# Tuning a minibinder against a bacterial Holliday junction resolvase

The target was a bacterial Holliday junction resolvase: MSKSQRDKGKRFEREVVNTLKEHGFQAKRIPLSGSQEGFKGDIIFRKDDYSKELLGECKSRGSGFKLIYDSLEKDDADVLFIKQDRKDTLVVLSLENYIKIAS

The starting binder was: QPPYVQLNFWVEGGSAEVLRRTVERIRARVEEDRGKRVGIQVLVLSYAMQRAHEAELEKIKAENPHVEAFQVLVDEEALAAQ

Modelled complex:
Amino acid sequence: MSKSQRDKGKRFEREVVNTLKEHGFQAKRIPLSGSQEGFKGDIIFRKDDYSKELLGECKSRGSGFKLIYDSLEKDDADVLFIKQDRKDTLVVLSLENYIKIAS
Amino acid sequence: QPPYVQLNFWVEGGSAEVLRRTVERIRARVEEDRGKRVGIQVLVLSYAMQRAHEAELEKIKAENPHVEAFQVLVDEEALAAQ
């Protein structure tokens, strides 16, 4: 991955963290330096001191997510449920809607 | 092969009480996932807390064979703000 792509990913991580914090969540980017092989996650966040810590993965691409966005936007859906065979069902929603539900 | 899980903890504060409570939380979740392969990640606010948690996690790992690895990371942004 190029330096430009890494910088774009870091900016997106900060954007997600900042949005969560603006809405009262605690959120932080996980330091990349010092992390060992086998450990994952881009951000850690929680609603408050009494809530369980959640691990977040942040992925930003110029393309490749069209079906997801089309499905949510075209039908004005609040949430999208998707499934691949032999995998768990996933719930996909906007960050705005996630914040409304989790607050 | 048993499933792998990563347990994540975000620790604020620097007192012995914070350390004690965090260790209790870690032990409880390690017990809940007995039968799985466990890795433990902890984010702390200082190098002193890093060393303190590392010492406790060494004990937890020694006592619990299903805990395969741990790491304690320091929030460098919080350090810079001090």

Every structure here was predicted, and every statement about binding was inferred from those predictions, not measured.

## The binder's strands and first helix

The first mutant carried I40M, on the binder's second strand, where isoleucine only grazed the target's F39. It ranked level with the starting design, which remained the running best. Methionine brushed the same ring just as lightly, suggesting that little depended on this contact.

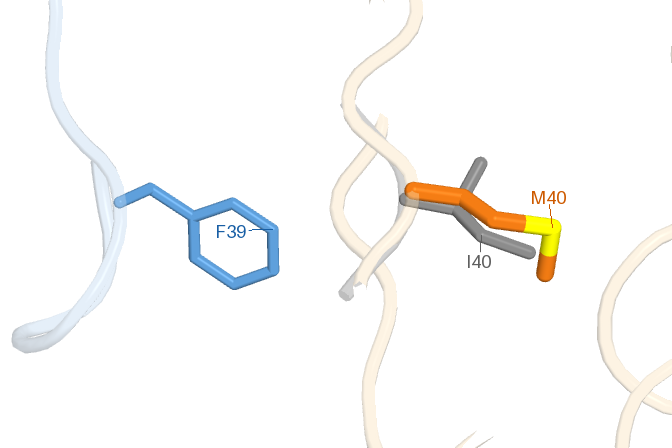
I40M beside the target's F39, with the old side chain in gray, the new one in orange and the target in blue. The close-ups each come from a single predicted structure, whose polar contacts are dashed; only those that persist from model to model count as bonds in the text.

R25N, in the first helix, replaced an arginine that formed a salt bridge with the target's E53 while lying near its positively charged R46. The mutant ranked lower. Asparagine, short and neutral, kept no stable contact with the target, so the bridge was probably worth more than the repulsion cost.

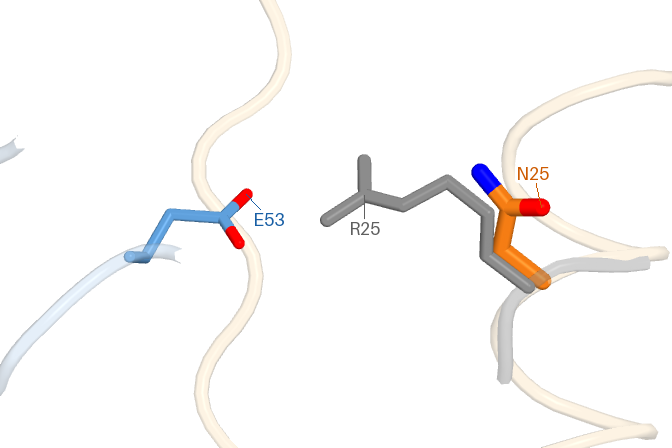
R25N and the target's E53.

The next mutant combined W10L and Q71R. On the first strand, W10 lay against the target's Q26, A27, K28 and I44, with backbone hydrogen bonds to R46 and E53. On the third, Q71 hydrogen-bonded to the target's S35 and Q36 and rested on F39. The pair scored above the starting design and became the running best.

Leucine covered the same target residues and kept the bond to E53, while arginine reached the backbone of G34 and stayed against F39. The binder's N8 and E12 also gained contact with the target's I44 and Q26, respectively. A smaller residue at 10 may have let the strand settle closer, but neither mutation was tried alone.

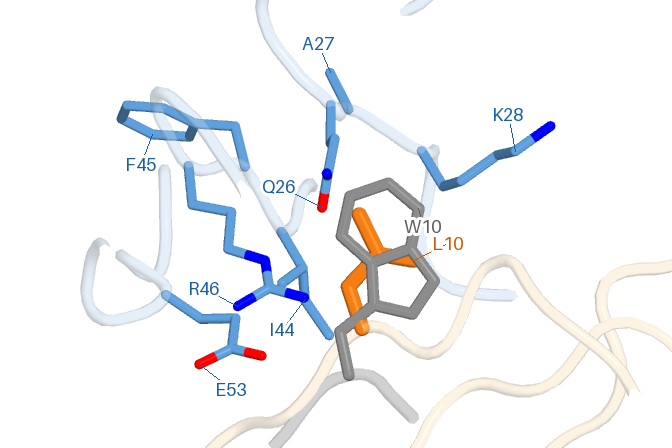
W10L among the target's Q26, A27, K28, I44, F45, R46 and E53.

R25H and I40L then changed the arginine bridging to the target's E53 and the isoleucine grazing F39. By the model, this mutant was less likely to bind than the running best. Histidine offered E53 a hydrogen bond in place of the salt bridge, and leucine hardly met F39. The binder's L10 lost the target's I44, though its R21 gained a bridge to D49. Losing the charge at 25 was a plausible cause, as with R25N.

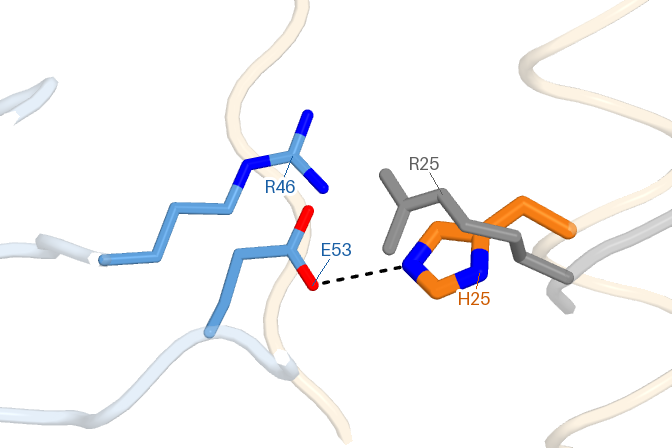
R25H near the target's R46 and E53.

L10F and R25W put aromatic rings in place of the leucine on the target's Q26–K28 and I44 patch and the arginine paired with E53. The mutant ranked far lower. Phenylalanine spread onto the target's F45 and R46 but lost the backbone bond to E53, and tryptophan gave E53 only a hydrogen bond. Touching more surface apparently did not make up for the lost backbone bond and salt bridge.

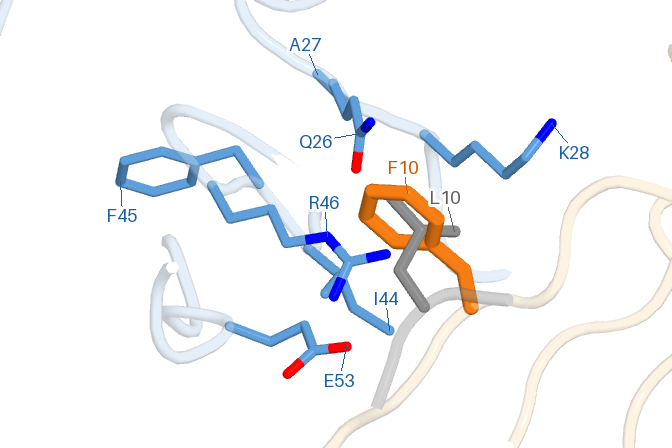
L10F with the target's Q26–K28, I44–R46 and E53.

## Away from the contact surface

A16E and K59R, in the binder's first and second helices, altered residues with no lasting target contact. This mutant scored above the running best and took its place. Neither new side chain engaged the target. Elsewhere, the binder's Y4 gained packing and a hydrogen bond at the target's G38, R71 moved its hydrogen bond from G34 to S35, and E77 lost a bridge to the target's R14. Any effect was presumably indirect, since local contacts did not explain it.

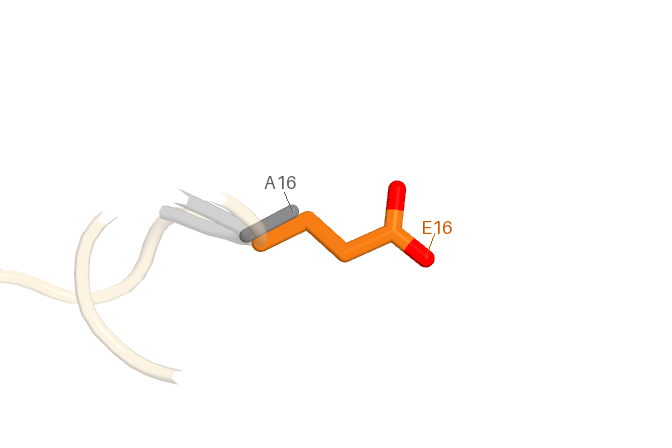
A16E, with no target residue near enough to draw.

## Around the target's K28 and the neighboring sheet

L45E changed a binder loop residue that only skimmed the target's K28. The mutant ranked higher and became the running best, carrying W10L, Q71R, A16E and K59R with it. Glutamate lay along K28 and formed a salt bridge with it, and the binder's L43 gained contact with the target's I44. Lysine has a greasy stem and a positive tip, and glutamate probably suited both. With only one mutation present, the gain could be assigned to it.

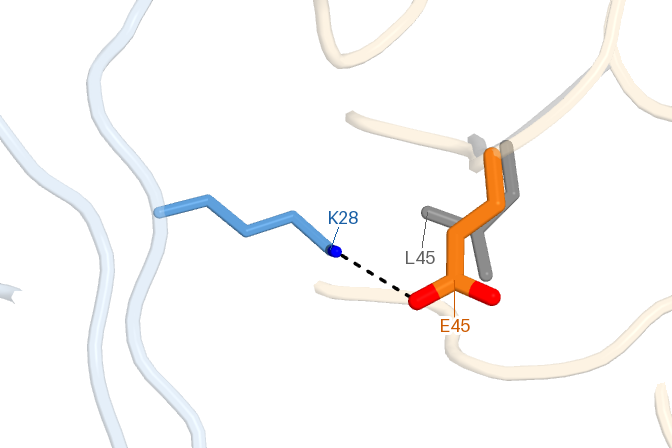
L45E beside the target's K28.

N8V and R29E came next. The binder's N8, on the first strand, touched the target's I44 and L55, while its R29, in the first helix, bridged to E53 and lay against the like-charged K52. The pair scored below the running best. Valine kept I44 but traded L55 for E53. Glutamate bridged to K52 but now faced a like charge in E53. The reversal may have satisfied the less useful partner, although valine could also have been responsible.

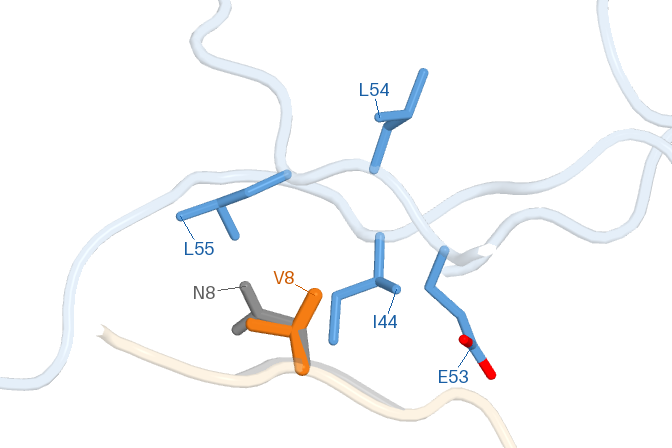
N8V with the target's I44, E53, L54 and L55.

R71L and D75S removed two charges. The binder's R71 hydrogen-bonded to the target's S35 and leaned on Q36 and F39, and its loop residue D75 bridged to K28. The ranking was essentially unchanged, so the running best stayed. Leucine rested on the target's G34, E37 and F39, and serine still touched K28 without a bridge. Both polar links seemed dispensable, perhaps because the binder's E45 still paired with K28, though a new bridge from E76 to the target's R14 may have offset a loss.

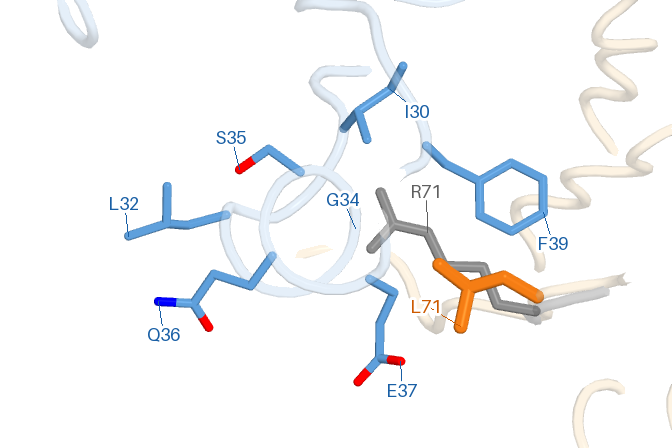
R71L with the target's I30, L32, G34–E37 and F39.

E45D and D75E swapped the lengths of the two binder acids, each of which lay against the target's K28 and bridged to it. The model made this mutant much less likely to bind. Both bridges survived, but the shorter D45 no longer packed along the lysine. The binder's L43 also lost the target's P31, and Q6 stopped packing against K40. Charge alone was evidently insufficient, and side-chain reach probably mattered at one or both positions.

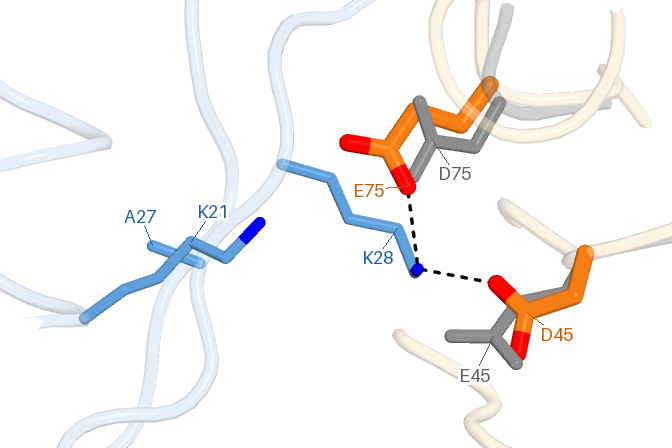
D75E and E45D near the target's K21, A27 and K28.

## The rim and the binder's first strand

F70I, on the third strand, replaced a phenylalanine that scarcely reached the target's F39. It scored about even with the running best and was not kept. Isoleucine made equally slight contact, and the binder's Q41 lost the target's I30 at no apparent cost. Like position 40, this looked like a tolerant spot on the rim.

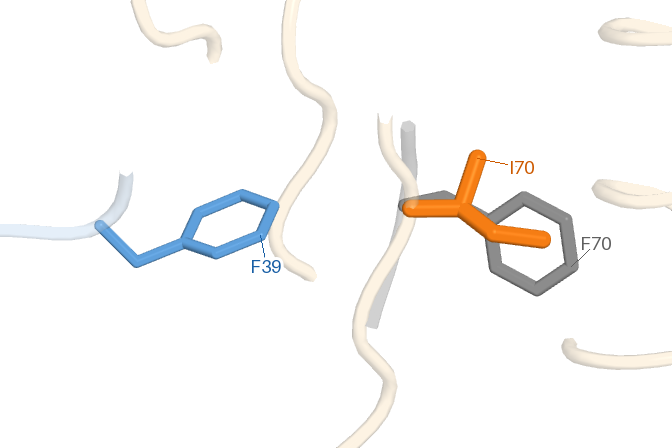
F70I beside the target's F39.

N8R was paired with E77Q. The binder's N8 sat on the target's I44 and L55, and E77, in the third helix, just brushed K21. The mutant ranked far below the running best. The binder shifted on the target: arginine touched F39 and L55 but not I44, and Q77 grazed the target's R14, N18 and R29. The binder's Y4 came away from G38, and Q6 from F39. Arginine may have been too long for this site, though the lost negative charge at 77 could have contributed.

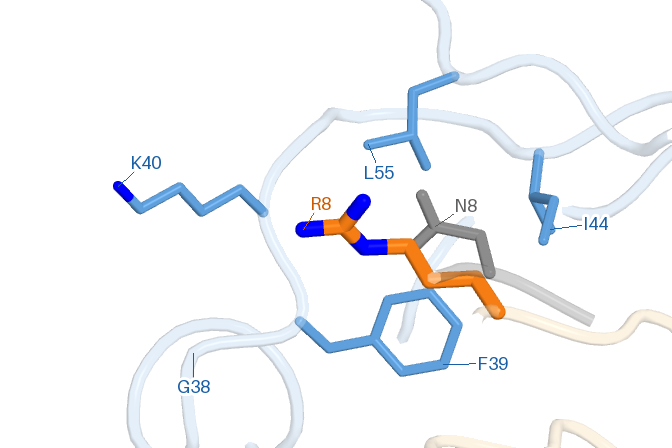
N8R among the target's G38, F39, K40, I44 and L55.

Q6A and E45L altered two separate contact sites. The binder's Q6, on the first strand, lay against the target's F39 and K40 and hydrogen-bonded to the K40 backbone, while E45 paired with K28. This mutant scored well below the running best. Alanine only skimmed the target's G38, and leucine gave up the K28 bridge. Undoing L45E likely explained part of the drop, and stripping away the glutamine's contacts may have added to it.

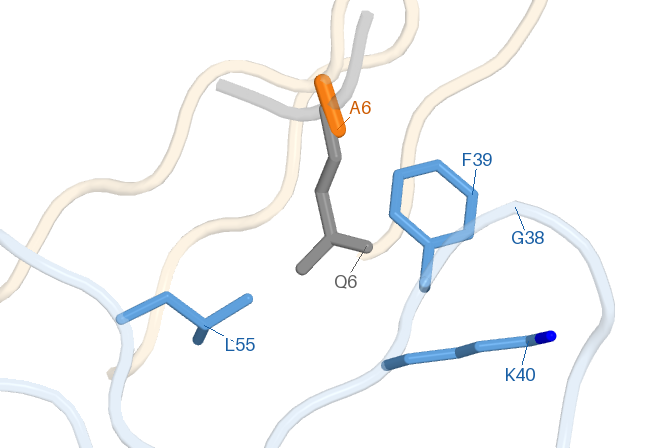
Q6A near the target's G38, F39, K40 and L55.

## The acid–base pair at the target's E53 and R46

R25E reversed the charge of the binder arginine that bridged to the target's E53 near R46. By the model, it was less likely to bind. Glutamate formed no bridge with R46 and instead sat near the like-charged E53. Together with the asparagine, histidine and tryptophan mutants, this suggested that position 25 needed a positive charge able to reach E53.

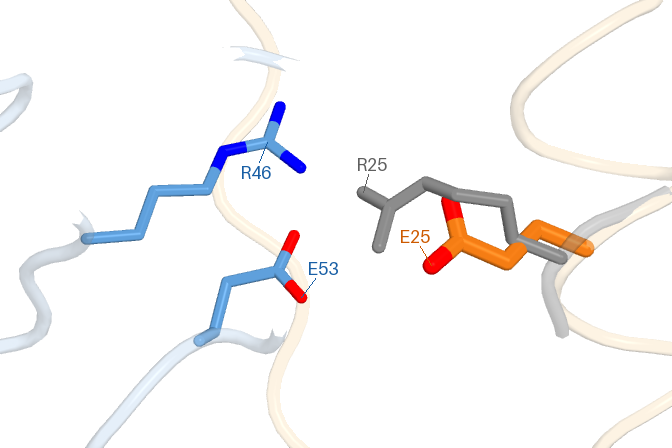
R25E near the target's R46 and E53.

## The central patch and its surroundings

N8H and E77R replaced the asparagine on the target's I44 and L55 and the glutamate at the fringe of K21. The mutant ranked much lower. Histidine kept both neighbors and added the target's E53 and L54, but the binder's Y4, Q6 and Q41 lost packing against G38, K40 and I30, respectively. Arginine brought a positive charge near K21. Crowding at 8, repulsion at 77, or both could have been responsible.

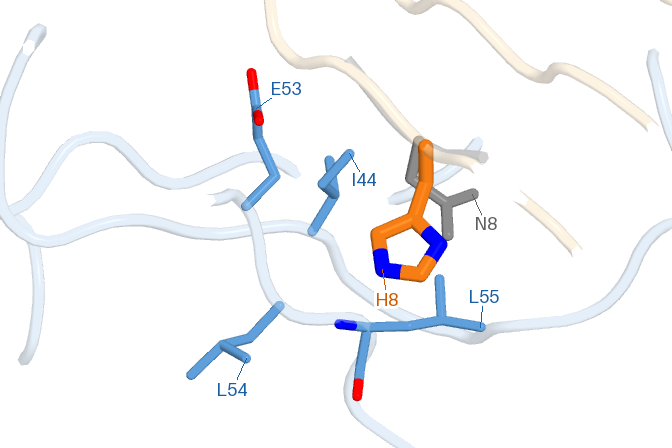
N8H with the target's I44, E53, L54 and L55.

P65S changed a binder loop proline that had no persistent contact with the target. The mutant scored about the same, and the running best was retained. Serine also stayed clear of the target, and any added loop flexibility seemed to matter little.

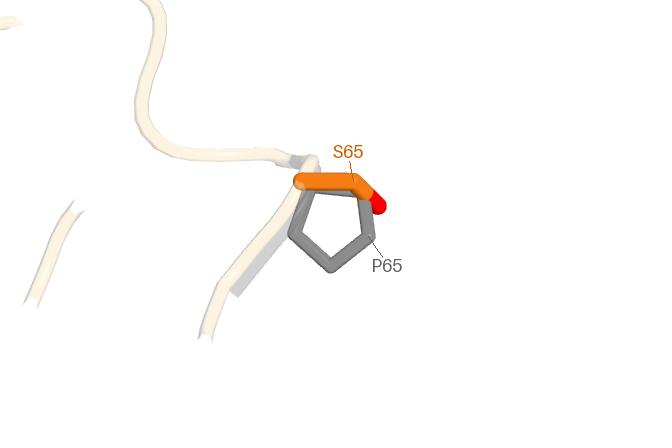
P65S, with no target residue in drawing range.

L10Q came with R71F. The binder's L10 covered the target's Q26, A27, K28 and I44, with backbone bonds to R46 and E53, while R71 touched S35, Q36 and F39. The pair scored far below the running best. Glutamine lost A27, K28 and the bond to R46. Phenylalanine lay on G34 and F39 without a hydrogen bond. Since leucine at 71 had been tolerated alongside D75S, the polar residue at 10 was the likelier cause, though it was not isolated.

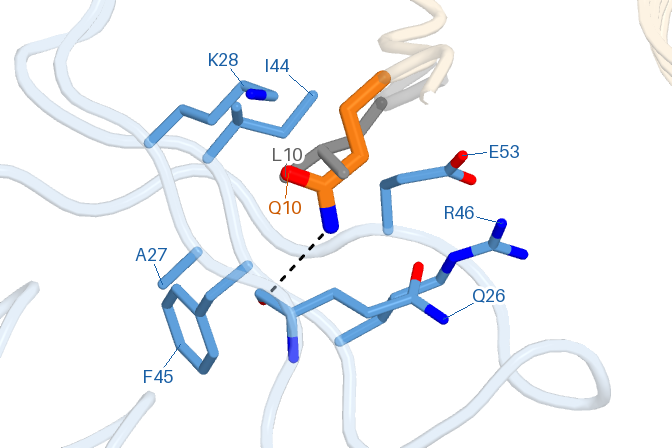
L10Q among the target's Q26–K28, I44–R46 and E53.

## What the predictions favored

The best design overall carried W10L, A16E, L45E, K59R and Q71R. It ranked far above the starting design, with a confidently predicted interface.

Its sequence was: QPPYVQLNFLVEGGSEEVLRRTVERIRARVEEDRGKRVGIQVLVESYAMQRAHEAELERIKAENPHVEAFRVLVDEEALAAQ

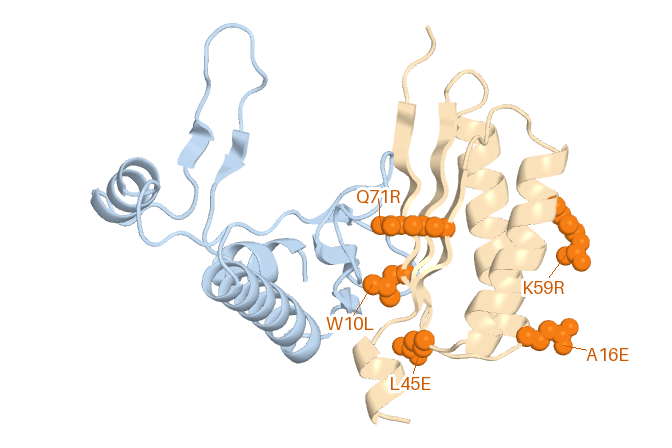
The final complex, with the target in pale blue, the binder in pale orange and side chains that differ from the start as orange spheres.

The clearest preferences, each backed by single mutations, were for two charged binder residues: arginine at 25 to reach the target's E53, and glutamate at 45 to lie along K28 and pair with its tip. The binder's R29 and D75 added bridges to E53 and K28, respectively, although the one from D75 appeared expendable.

The other preferences came from paired mutations and were less certain. On the binder's first strand, the predictions favored compact, hydrophobic leucine at 10 over the target's Q26–K28 and I44, with its backbone bonds intact. They also favored asparagine at 8 against I44 and L55, and glutamine at 6 against F39 and the K40 backbone. Binder position 71 accepted arginine or leucine on the target's F39, while 40, 65 and 70 tolerated the substitutions tried. E16 and R59 helped as a pair without any steady target contact.

The predictions argued against removing or reversing the charge at binder position 25, or swapping the acid lengths at 45 and 75. They also disfavored mutants that made 10 aromatic or polar, cut 6 down to alanine, or enlarged 8 while removing the acid at 77.